# Tuning an antibody against a truncated hemoglobin

The target was a group 1 truncated hemoglobin from Actinomycetes, a member of a family of compact heme proteins. The site spanned a mostly helical surface and its connecting loops, where hydrophobic side chains lay among charged ones.

Target sequence: MGEDTSDYERIGGGEAVRQVVGRFYELVLADPELADYFVGSDLVRLKRHQALLISQVLGGPAEYDGRALGAAHRGMGISSEHFGRVVVHLVAALREARVSEDIIGRVGDVLGGTKTEIVEA

Starting antibody Fv: VH: QVQLVQSGAEVKKPGASVKVSCKASGYTFTSYSIHWVRQAPGQGLEWMGYIMPKRGNTKYHQNFKDRVTMTRDTSISTAYMELSRLRSDDTAVYYCARILRVGGLLVAFEYWGQGTTVTVSS VL: DIVMSQSPSSLSASVGDRVTITCKSSQSVYDDDFNKNWLAWYQQKPGKSPKLLIYWASSLQSGVPDRFSGSGSGTDFTLTISSLQPEDFATYYCQQSMGALTFGQGTKLEIK

The predicted pose of the binder on its target:
Amino acid sequence: MGEDTSDYERIGGGEAVRQVVGRFYELVLADPELADYFVGSDLVRLKRHQALLISQVLGGPAEYDGRALGAAHRGMGISSEHFGRVVVHLVAALREARVSEDIIGRVGDVLGGTKTEIVEA
Amino acid sequence: QVQLVQSGAEVKKPGASVKVSCKASGYTFTSYSIHWVRQAPGQGLEWMGYIMPKRGNTKYHQNFKDRVTMTRDTSISTAYMELSRLRSDDTAVYYCARILRVGGLLVAFEYWGQGTTVTVSS
Amino acid sequence: DIVMSQSPSSLSASVGDRVTITCKSSQSVYDDDFNKNWLAWYQQKPGKSPKLLIYWASSLQSGVPDRFSGSGSGTDFTLTISSLQPEDFATYYCQQSMGALTFGQGTKLEIK
């Protein structure tokens, strides 16, 4: 194991997470099916909440509850189909950052668990 | 050519409601949100919110969320904005607008309706 | 909400003059993930709807004369008209889209 190293530390910590979140938002805001959801939203706050969630999922120092992510996105009206597109873009951003497939799978599993809190609008 | 054509001027009394229409043409109506922006006489522009026509979901600015309802009828490519419990400071020109996309990004309002004057007076 | 403050509130200038209008936001509208400022400039003539001039602080919208230019980053922005024409008589607004969309109060340009 050498393996007190969290996924968070393995990908390069907070700076790596911030870069992934930035790239994720580039992909999402360029997607014509998704971009409108984010118009008029506080992008700084949304990016910060996403970074905290991803850090927590990867075993970083942040304590961030998926319910807070649901609360931050509540009222956006994201459909189940569009949630799937959001996940595809996050996976793409993680792959571009050369995050390993085992870490990507773990992030995907956690996001699947949060879908009900986000889509139930 | 993209075109947004709004309903005509309205005169209302305080406490009433007004419903303004915005008919879109020259593009796929369900592919873009329709935003509403108002302008009181001699004043600047105020964003009210938007509707996404495909699913009818909306986002309202906090100042209007309790009084505004945005709807659409996709069969006639028309968006609607209804403002209730009108008061004299709701007197304004109400615009619908569609956002410009550059490289897929939503950047600014390129297409505007001609505006609908709503006058609220006793 | 992000407050957008324009100055001056009005100005008069002659045909051929160089005119500058400033816009200051209460918070940065620079997005380092896109390397863009979420800031636009509009022209509005009396009785007409606004017309987009500039997006991303400095990108000229199609069909807008190149005498219009935008500059600035973060919180401080400038619209410049390099050689004023009679048709430039209008009110000018800045607008941010980093958060809930807000507009400046406007700058009225009178040609004299």
């Amino acid at each position: 194991m050498g393996e007190d190293t969290s996924d968070y530390e393995r990908i390069g910590g907070g700076e790596a997470v911030r870069q992934v979140v930035g790239r994720f938002y580039e992909l999402v805001l360029a997607d014509p099916e998704l971009a409108d959801y984010f118009v008029g939203s506080d992008l700084v706050r949304l990016k910060r909440h996403q970074a905290l969630l991803i850090s927590q999922v990867l075993g970083g120092p942040a304590e961030y509850d998926g319910r807070a992510l649901g609360a931050a996105h509540r009222g956006m009206g994201i459909s189940s189909e569009h949630f799937g597109r959001v996940v595809v873009h996050l996976v793409a951003a993680l792959r571009e950052a050369r995050v390993s497939e085992d870490i990507i799978g773990r992030v995907g599993d956690v996001l699947g668990g949060t879908k009900t809190e986000i889509v139930e609008a | 050519q993209v075109q947004l054509v709004q309903s005509g001027a309205e005169v209302k009394k305080p406490g009433a409601s007004v419903k303004v229409s915005c008919k879109a043409s020259g593009y796929t109506f369900t592919s873009y949100s329709i935003h509403w922006v108002r302008q009181a006489p001699g004043q600047g522009l105020e964003w009210m919110g938007y509707i996404m026509p495909k699913r009818g979901n909306t986002k309202y600015h906090q100042n209007f969320k309790d009084r505004v309802t945005m709807t659409r009828d996709t069969s006639i490519s028309t968006a609607y904005m209804e403002l209730s419990r009108l008061r004299s400071d709701d007197t304004a020109v109400y615009y619908c607008a569609r956002i410009l996309r550059v490289g897929g990004l939503l950047v600014a309002f390129e297409y505007w309706g001609q505006g609908t004057t709503v006058t609220v007076s006793s | 909400d992000i407050v957008m403050s324009q100055s001056p509130s009005s100005l008069s200038a002659s045909v051929g003059d160089r005119v500058t209008i400033t816009c200051k936001s209460s918070q940065s509208v620079y997005d380092d993930d896109f390397n863009k400022n979420w800031l636009a400039w509009y022209q509005q003539k009396p009785g007409k709807s606004p017309k987009l001039l500039i997006y991303w602080a400095s990108s000229l919208q199609s069909g807008v004369p190149d005498r219009f230019s935008g500059s600035g980053s973060g919180t401080d922005f400038t619209l410049t008209i390099s050689s004023l024409q009679p048709e430039d008589f209008a009110t000018y607004y800045c607008q941010q889209s980093m958060g809930a969309l807000t507009f400046g109060q406007g700058t009225k340009l009178e040609i004299k």

All structures and binding effects described here were computed, not measured. The prefixes H: and L: mark the antibody's heavy and light chains, and target residues have no prefix. Numbering runs sequentially along each chain rather than following an antibody scheme.

In the starting model, both chains gathered around the target's Val39. The heavy chain also covered Asp36, while the light chain's first binding loop, CDR-L1, lay against the helix carrying Tyr25 and Leu29.

## Round 1: H:K59Y and L:F34T

In the variant with H:K59Y and L:F34T, the predicted hold on the target was weaker than at the start. H:Lys59 in CDR-H2 had hydrogen-bonded to Ser41 and the Val39 backbone, while L:Phe34 in CDR-L1 had rested against Tyr25, Glu26 and Leu29. The variant could not be placed reliably. Losing either lysine's flexible donor or phenylalanine's broad nonpolar surface could have been responsible.

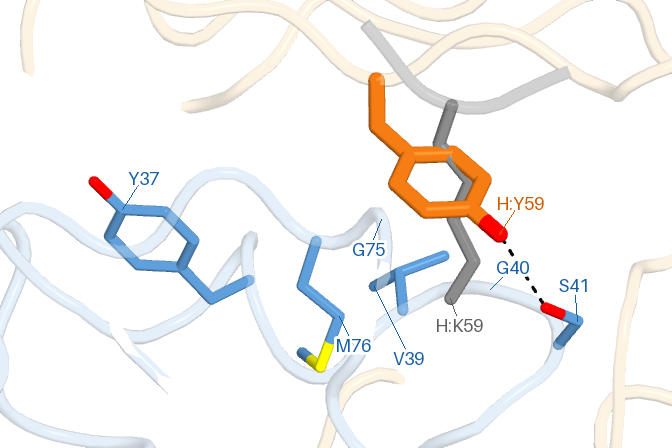
H:K59Y near target Tyr37, Val39, Gly40 and Ser41, with the old side chain in gray, the new one in orange and target residues in blue. The close-ups each come from a single predicted structure, whose polar contacts are dashed; the text follows the consensus of the predictions, so the two can differ.

## Round 2: H:L105M and L:A100Y

Adding H:L105M and L:A100Y was expected to weaken binding, so the starting design stayed. H:Leu105 in CDR-H3 had touched Leu29, and L:Ala100 in CDR-L3 had shared a backbone hydrogen bond with Gly40. Such a close approach may leave little room for tyrosine, but no dependable structure emerged, and this round could not separate the edits.

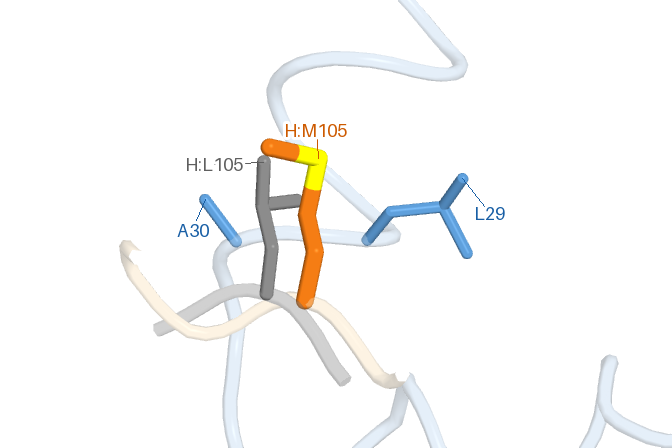
H:L105M beside target Leu29 and Ala30.

## Round 3: H:G104P

The computed effect of H:G104P was reduced binding relative to the start. H:Gly104 in CDR-H3 had only brushed Leu29 and Ala30, and the variant's placement was uncertain. Proline forbids many backbone angles that glycine allows, so a distorted loop seemed a likelier cause than lost contact.

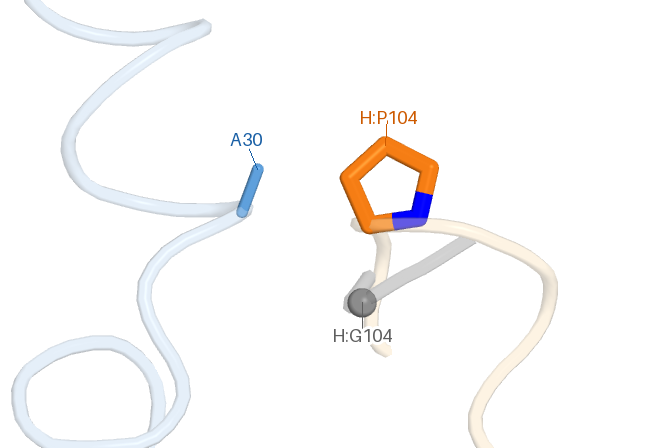
H:G104P near target Ala30, with the variant laid onto the earlier design's pose.

## Round 4: H:L105I and L:D32Q

Together, H:L105I and L:D32Q were predicted to be favorable for binding, and both were carried forward. H:Ile105 stayed hydrophobic but leaned on Ala30, where leucine had met Leu29. In CDR-L1, L:Asp32 had formed a salt bridge with Arg18, which the neutral glutamine hardly reached.

Isoleucine's branching may have suited the helix surface, and exposed salt bridges often contribute little because water competes for both charges. Neither edit was tried alone, so the credit belonged to the pair.

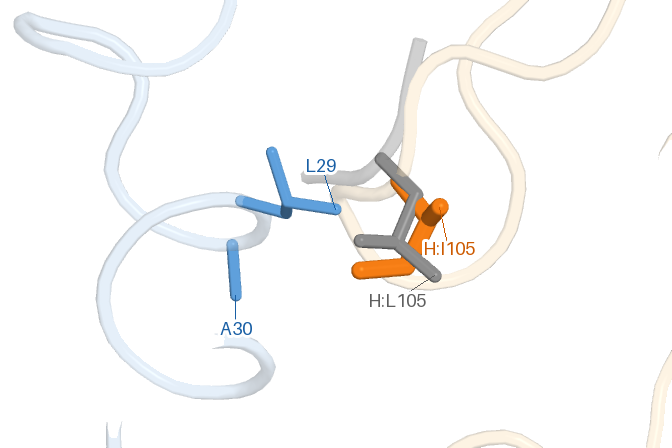
H:L105I beside target Leu29 and Ala30.

## Round 5: H:R55N

With H:R55N in place, predicted binding rose, and the edit was kept. H:Arg55 in CDR-H2 had paired with Glu81 at the start, but by now it only skimmed Tyr37, Ser79 and His82. Asparagine likewise made just glancing contact with Tyr37 and His82, while nearby H:Lys59 gained a hydrogen bond to the Tyr37 backbone. Shortening an underused side chain may have let the loop settle better.

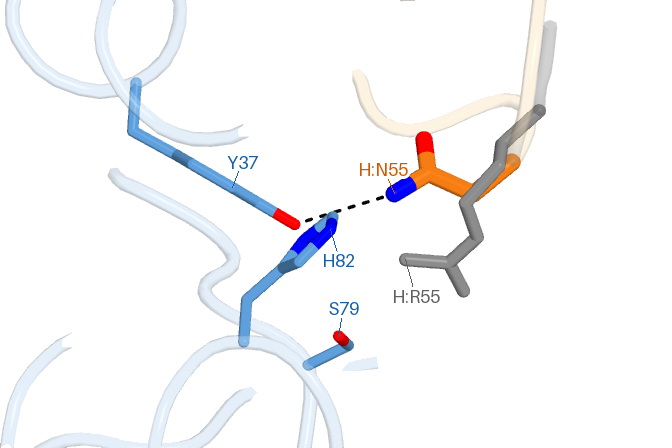
H:R55N near target Tyr37, Ser79 and His82.

## Round 6: L:F34R

Against the best design so far, L:F34R lost heavily on predicted binding. L:Phe34 had been lying against Glu26 and Leu29, and the arginine variant had no trustworthy bound structure. Although arginine could in principle pair with Glu26, its charge was probably a poor substitute for a nonpolar ring beside Leu29.

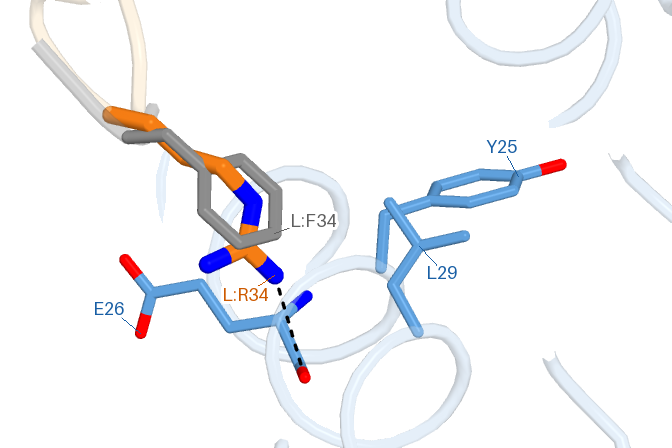
L:F34R beside target Tyr25, Glu26 and Leu29.

## Round 7: L:F34Y and L:L101A

In the variant carrying L:F34Y and L:L101A, the modelled grip was far weaker. The first edit added a hydroxyl to the ring facing Glu26 and Leu29, and the second trimmed a CDR-L3 leucine that had helped enclose Val39. The new contacts were unresolved, leaving an awkward polar group and a gap beside Val39 both plausible.

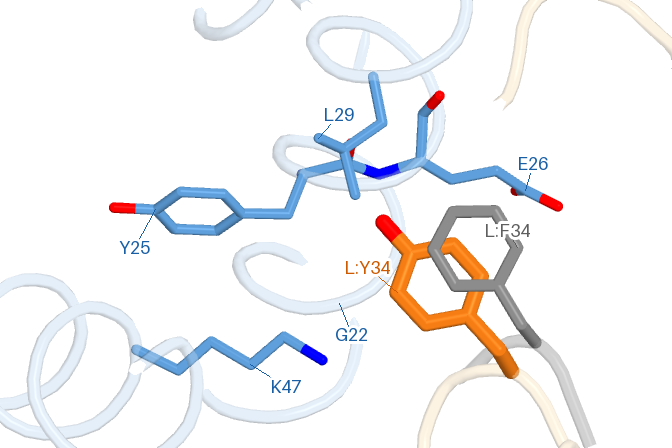
L:F34Y among target Gly22, Tyr25, Glu26, Leu29 and Lys47.

## Round 8: L:A100H

Introducing L:A100H was expected to make binding much weaker. The alanine's backbone had bonded directly to that of Gly40, and with histidine the antibody found no convincing position. Histidine has the same backbone groups, which suggested that its larger side chain interfered with the approach.

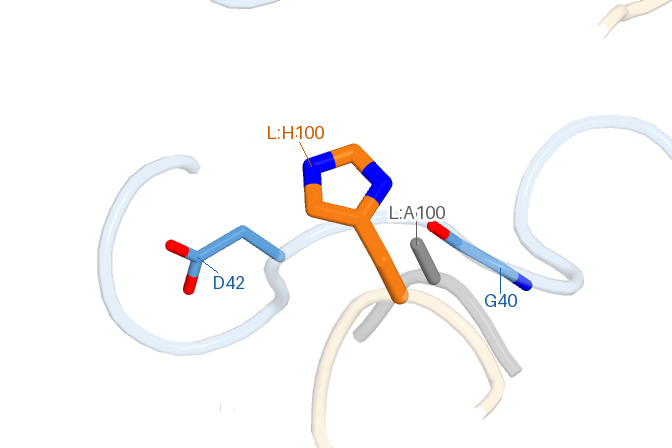
L:A100H near target Gly40 and Asp42.

## Round 9: H:R101S and H:G104K

The joint effect of H:R101S and H:G104K was a sharp reduction in predicted binding. In CDR-H3, H:Arg101 had rested on Pro32, and H:Gly104 had sat at the fringe of Leu29 and Ala30. Serine may have been too short to reach Pro32, or lysine may have strained a turn that needed glycine. The modelled complex was too uncertain to tell.

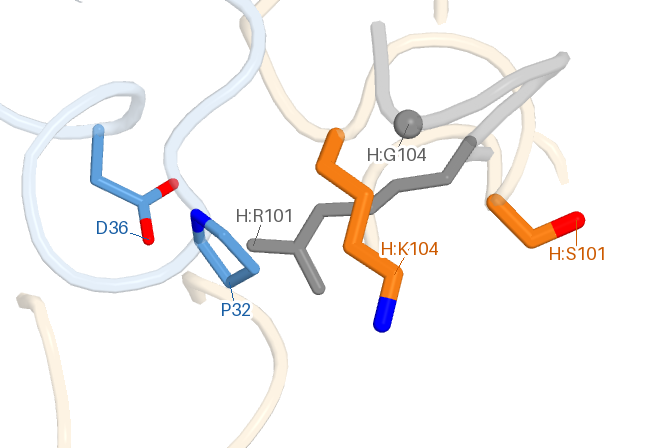
H:R101S and H:G104K with target Pro32 and Asp36, the variant laid onto the earlier design's pose.

## Round 10: H:N55Y

H:N55Y was computed to be strongly unfavorable for binding. H:Asn55 had scarcely met Tyr37 and His82, and the variant gave no reliable geometry, so contacts did not explain the large drop. Asparagine had now outperformed both arginine and tyrosine, consistent with a preference for a compact side chain here.

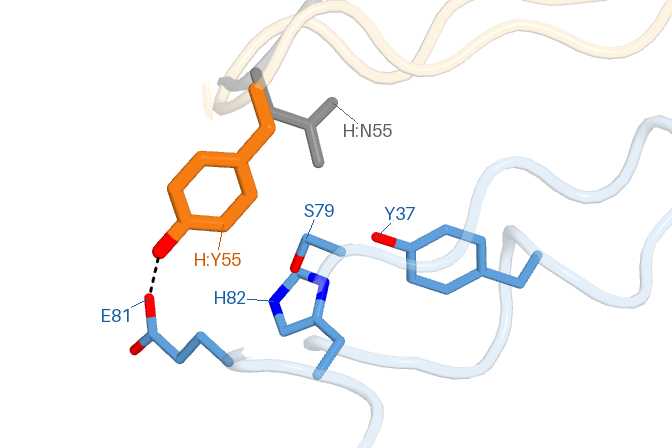
H:N55Y near target Tyr37, Ser79, Glu81 and His82.

## Round 11: H:L106Y and L:F34N

With H:L106Y and L:F34N in place, predicted binding fell steeply. H:Leu106 in CDR-H3 had nestled against Ala35, Asp36 and Val39, while L:Phe34 had covered Glu26 and Leu29. How the variant sat remained unclear. Tyrosine might have crowded the center of the site, and polar asparagine might have left Leu29 poorly covered.

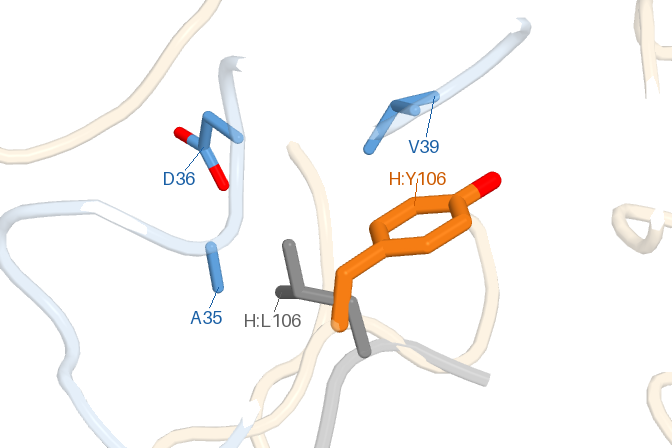
H:L106Y beside target Ala35, Asp36 and Val39.

## Round 12: H:K59W and H:I105R

Against the best design so far, H:K59W with H:I105R trailed far behind in predicted binding. H:Lys59 had hydrogen-bonded to Ser41 and the backbones of Tyr37 and Val39, whereas tryptophan merely grazed Gly40 and Gly75. H:Ile105 had by then contacted both Leu29 and Ala30, and arginine retained only Leu29.

H:Ile99 and L:Leu101 also lost their packing against Val39. A backbone hydrogen bond gained between H:Ser33 and Asp36 apparently could not compensate, though each edit's share of the damage was unknown.

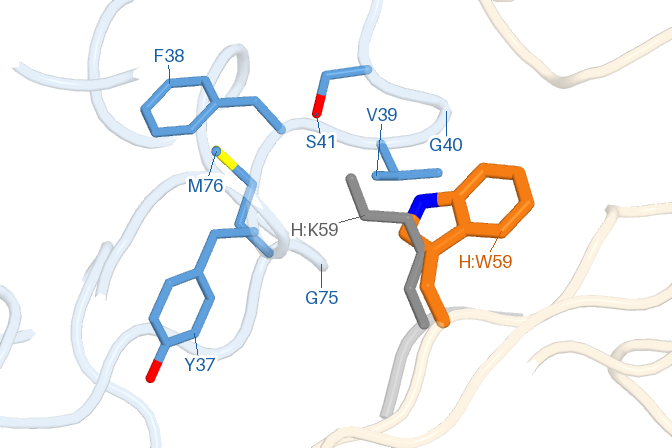
H:K59W near target Tyr37, Val39, Gly40, Ser41 and Gly75.

## Round 13: L:M98K

In the L:M98K variant, the computed hold on the target was much weaker. L:Met98 in CDR-L3 had made a backbone-to-backbone hydrogen bond with Leu43. No clear arrangement emerged for lysine, but bringing a charge near hydrophobic Leu43 and Val44 could have been costly.

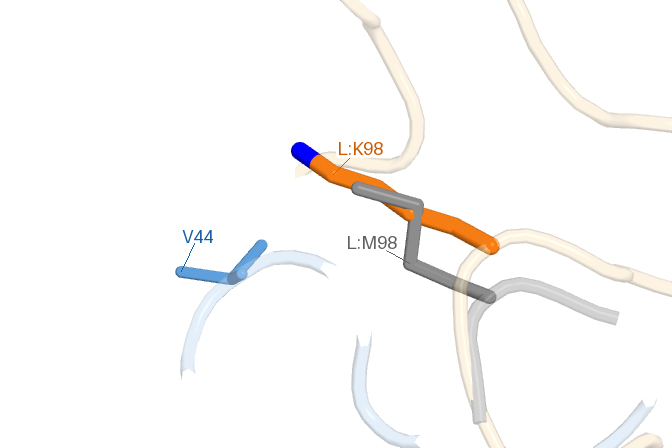
L:M98K beside target Val44.

## Round 14: L:A100Y

Adding L:A100Y alone was predicted to loosen binding greatly. The fate of the backbone bond to Gly40 could not be read from the uncertain model. Still, tyrosine was unfavorable even without its partner edit from round 2, and alongside histidine it pointed to a position with little room for a ring.

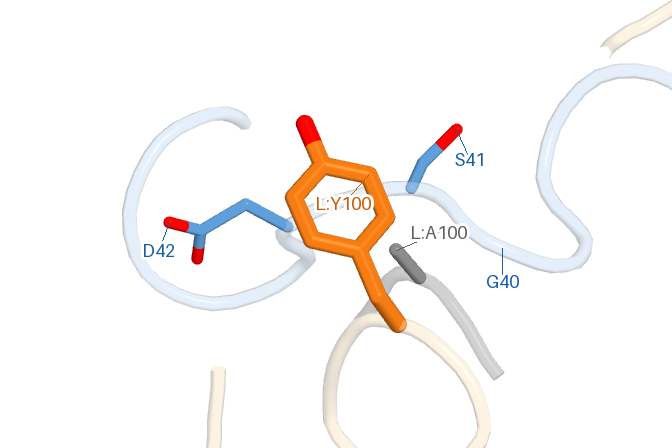
L:A100Y near target Gly40, Ser41 and Asp42.

## Round 15: L:F34L

The modelled effect of L:F34L was improved binding, making this the best design so far. Leucine settled against Tyr25, whereas phenylalanine had contacted Glu26 and Leu29. L:Asp31 gained both packing and a hydrogen bond with Tyr25, and H:Tyr50 gained packing against Asp36. A smaller side chain that remained hydrophobic, unlike the arginine of round 6, may have let CDR-L1 fit the helix more closely.

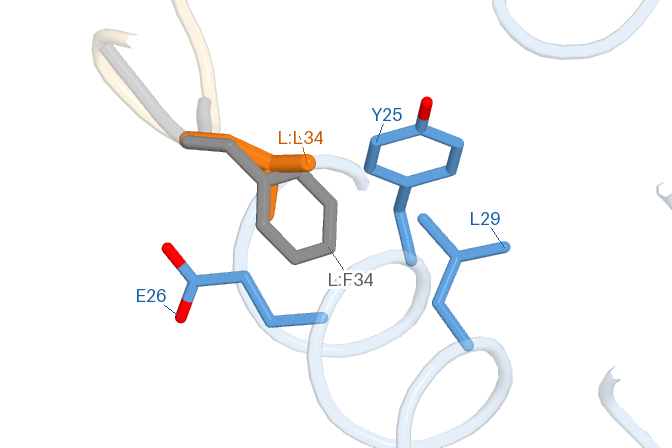
L:F34L beside target Tyr25, Glu26 and Leu29.

## Round 16: L:W38F

L:W38F was predicted to be highly unfavorable for binding and was not kept. L:Trp38 in CDR-L1 had pressed against Leu43, which the smaller phenylalanine only just reached. The heavy chain lost the bond from H:Lys59 to the Tyr37 backbone, along with the packing of H:Ile99 on Val39 and H:Leu106 on Ala35.

Hydrogen bonds appeared from H:Ser33 to Asp36 and from H:Asn55 to Tyr37, as did a salt bridge between H:Arg101 and Asp36. These polar gains seemed a poor trade for a large ring that may have helped seat both chains.

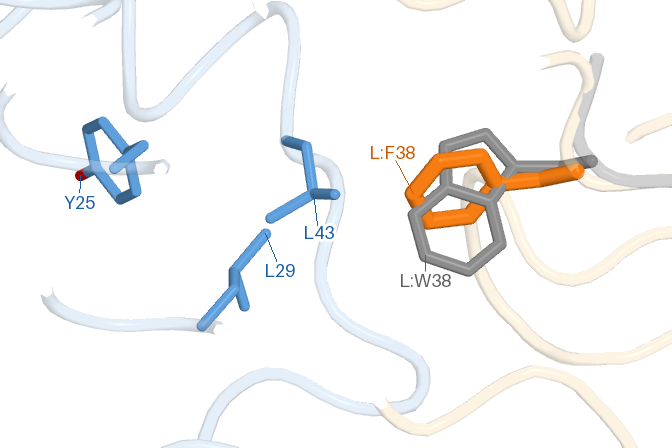
L:W38F near target Tyr25, Leu29 and Leu43.

## The best design

The design from round 15 was the overall best, carrying H:R55N, H:L105I, L:D32Q and L:F34L. Its predicted binding was far better than that of the start, with moderate confidence in the modelled interface.

Final sequence: VH: QVQLVQSGAEVKKPGASVKVSCKASGYTFTSYSIHWVRQAPGQGLEWMGYIMPKNGNTKYHQNFKDRVTMTRDTSISTAYMELSRLRSDDTAVYYCARILRVGGILVAFEYWGQGTTVTVSS VL: DIVMSQSPSSLSASVGDRVTITCKSSQSVYDQDLNKNWLAWYQQKPGKSPKLLIYWASSLQSGVPDRFSGSGSGTDFTLTISSLQPEDFATYYCQQSMGALTFGQGTKLEIK

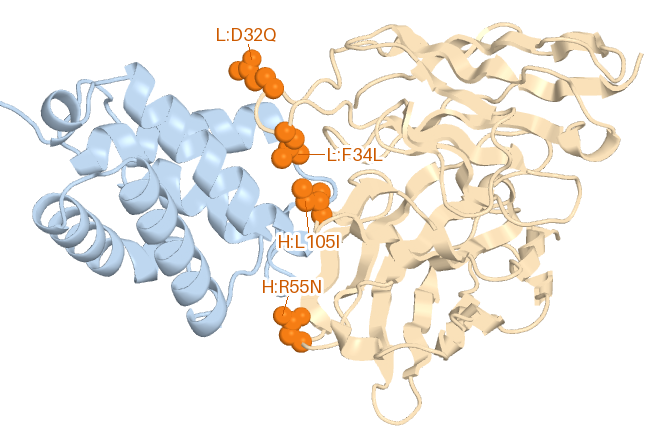
The final complex, with the target in pale blue, the antibody in pale orange and side chains that differ from the start as orange spheres.

## What this target wants from a binder

The predictions favored hydrophobic packing around Val39, supplied by H:Ile99, H:Leu106 and L:Leu101 with help from H:His35 and H:Tyr50, and a large aromatic, L:Trp38, against Leu43. Along the neighboring helix they favored branched nonpolar side chains: L:Leu34 on Tyr25, and H:Ile105 on Leu29 and Ala30, although that isoleucine was only introduced together with L:Gln32.

The favored polar contacts often reached the target's backbone. H:Lys59 offered a long, flexible donor to Tyr37, Val39 and Ser41, while L:Met98 and L:Ala100 paired backbone to backbone with Leu43 and Gly40. Acidic L:Asp31 and L:Asp33 met Lys47, though neither was varied.

Single edits argued for avoiding rings in place of L:Ala100, bulk at H:Asn55, proline at H:Gly104, a smaller ring at L:Trp38, and positive charge at L:Leu34 or L:Met98. Where packing around Val39 loosened, added polar contacts elsewhere did not rescue predicted binding.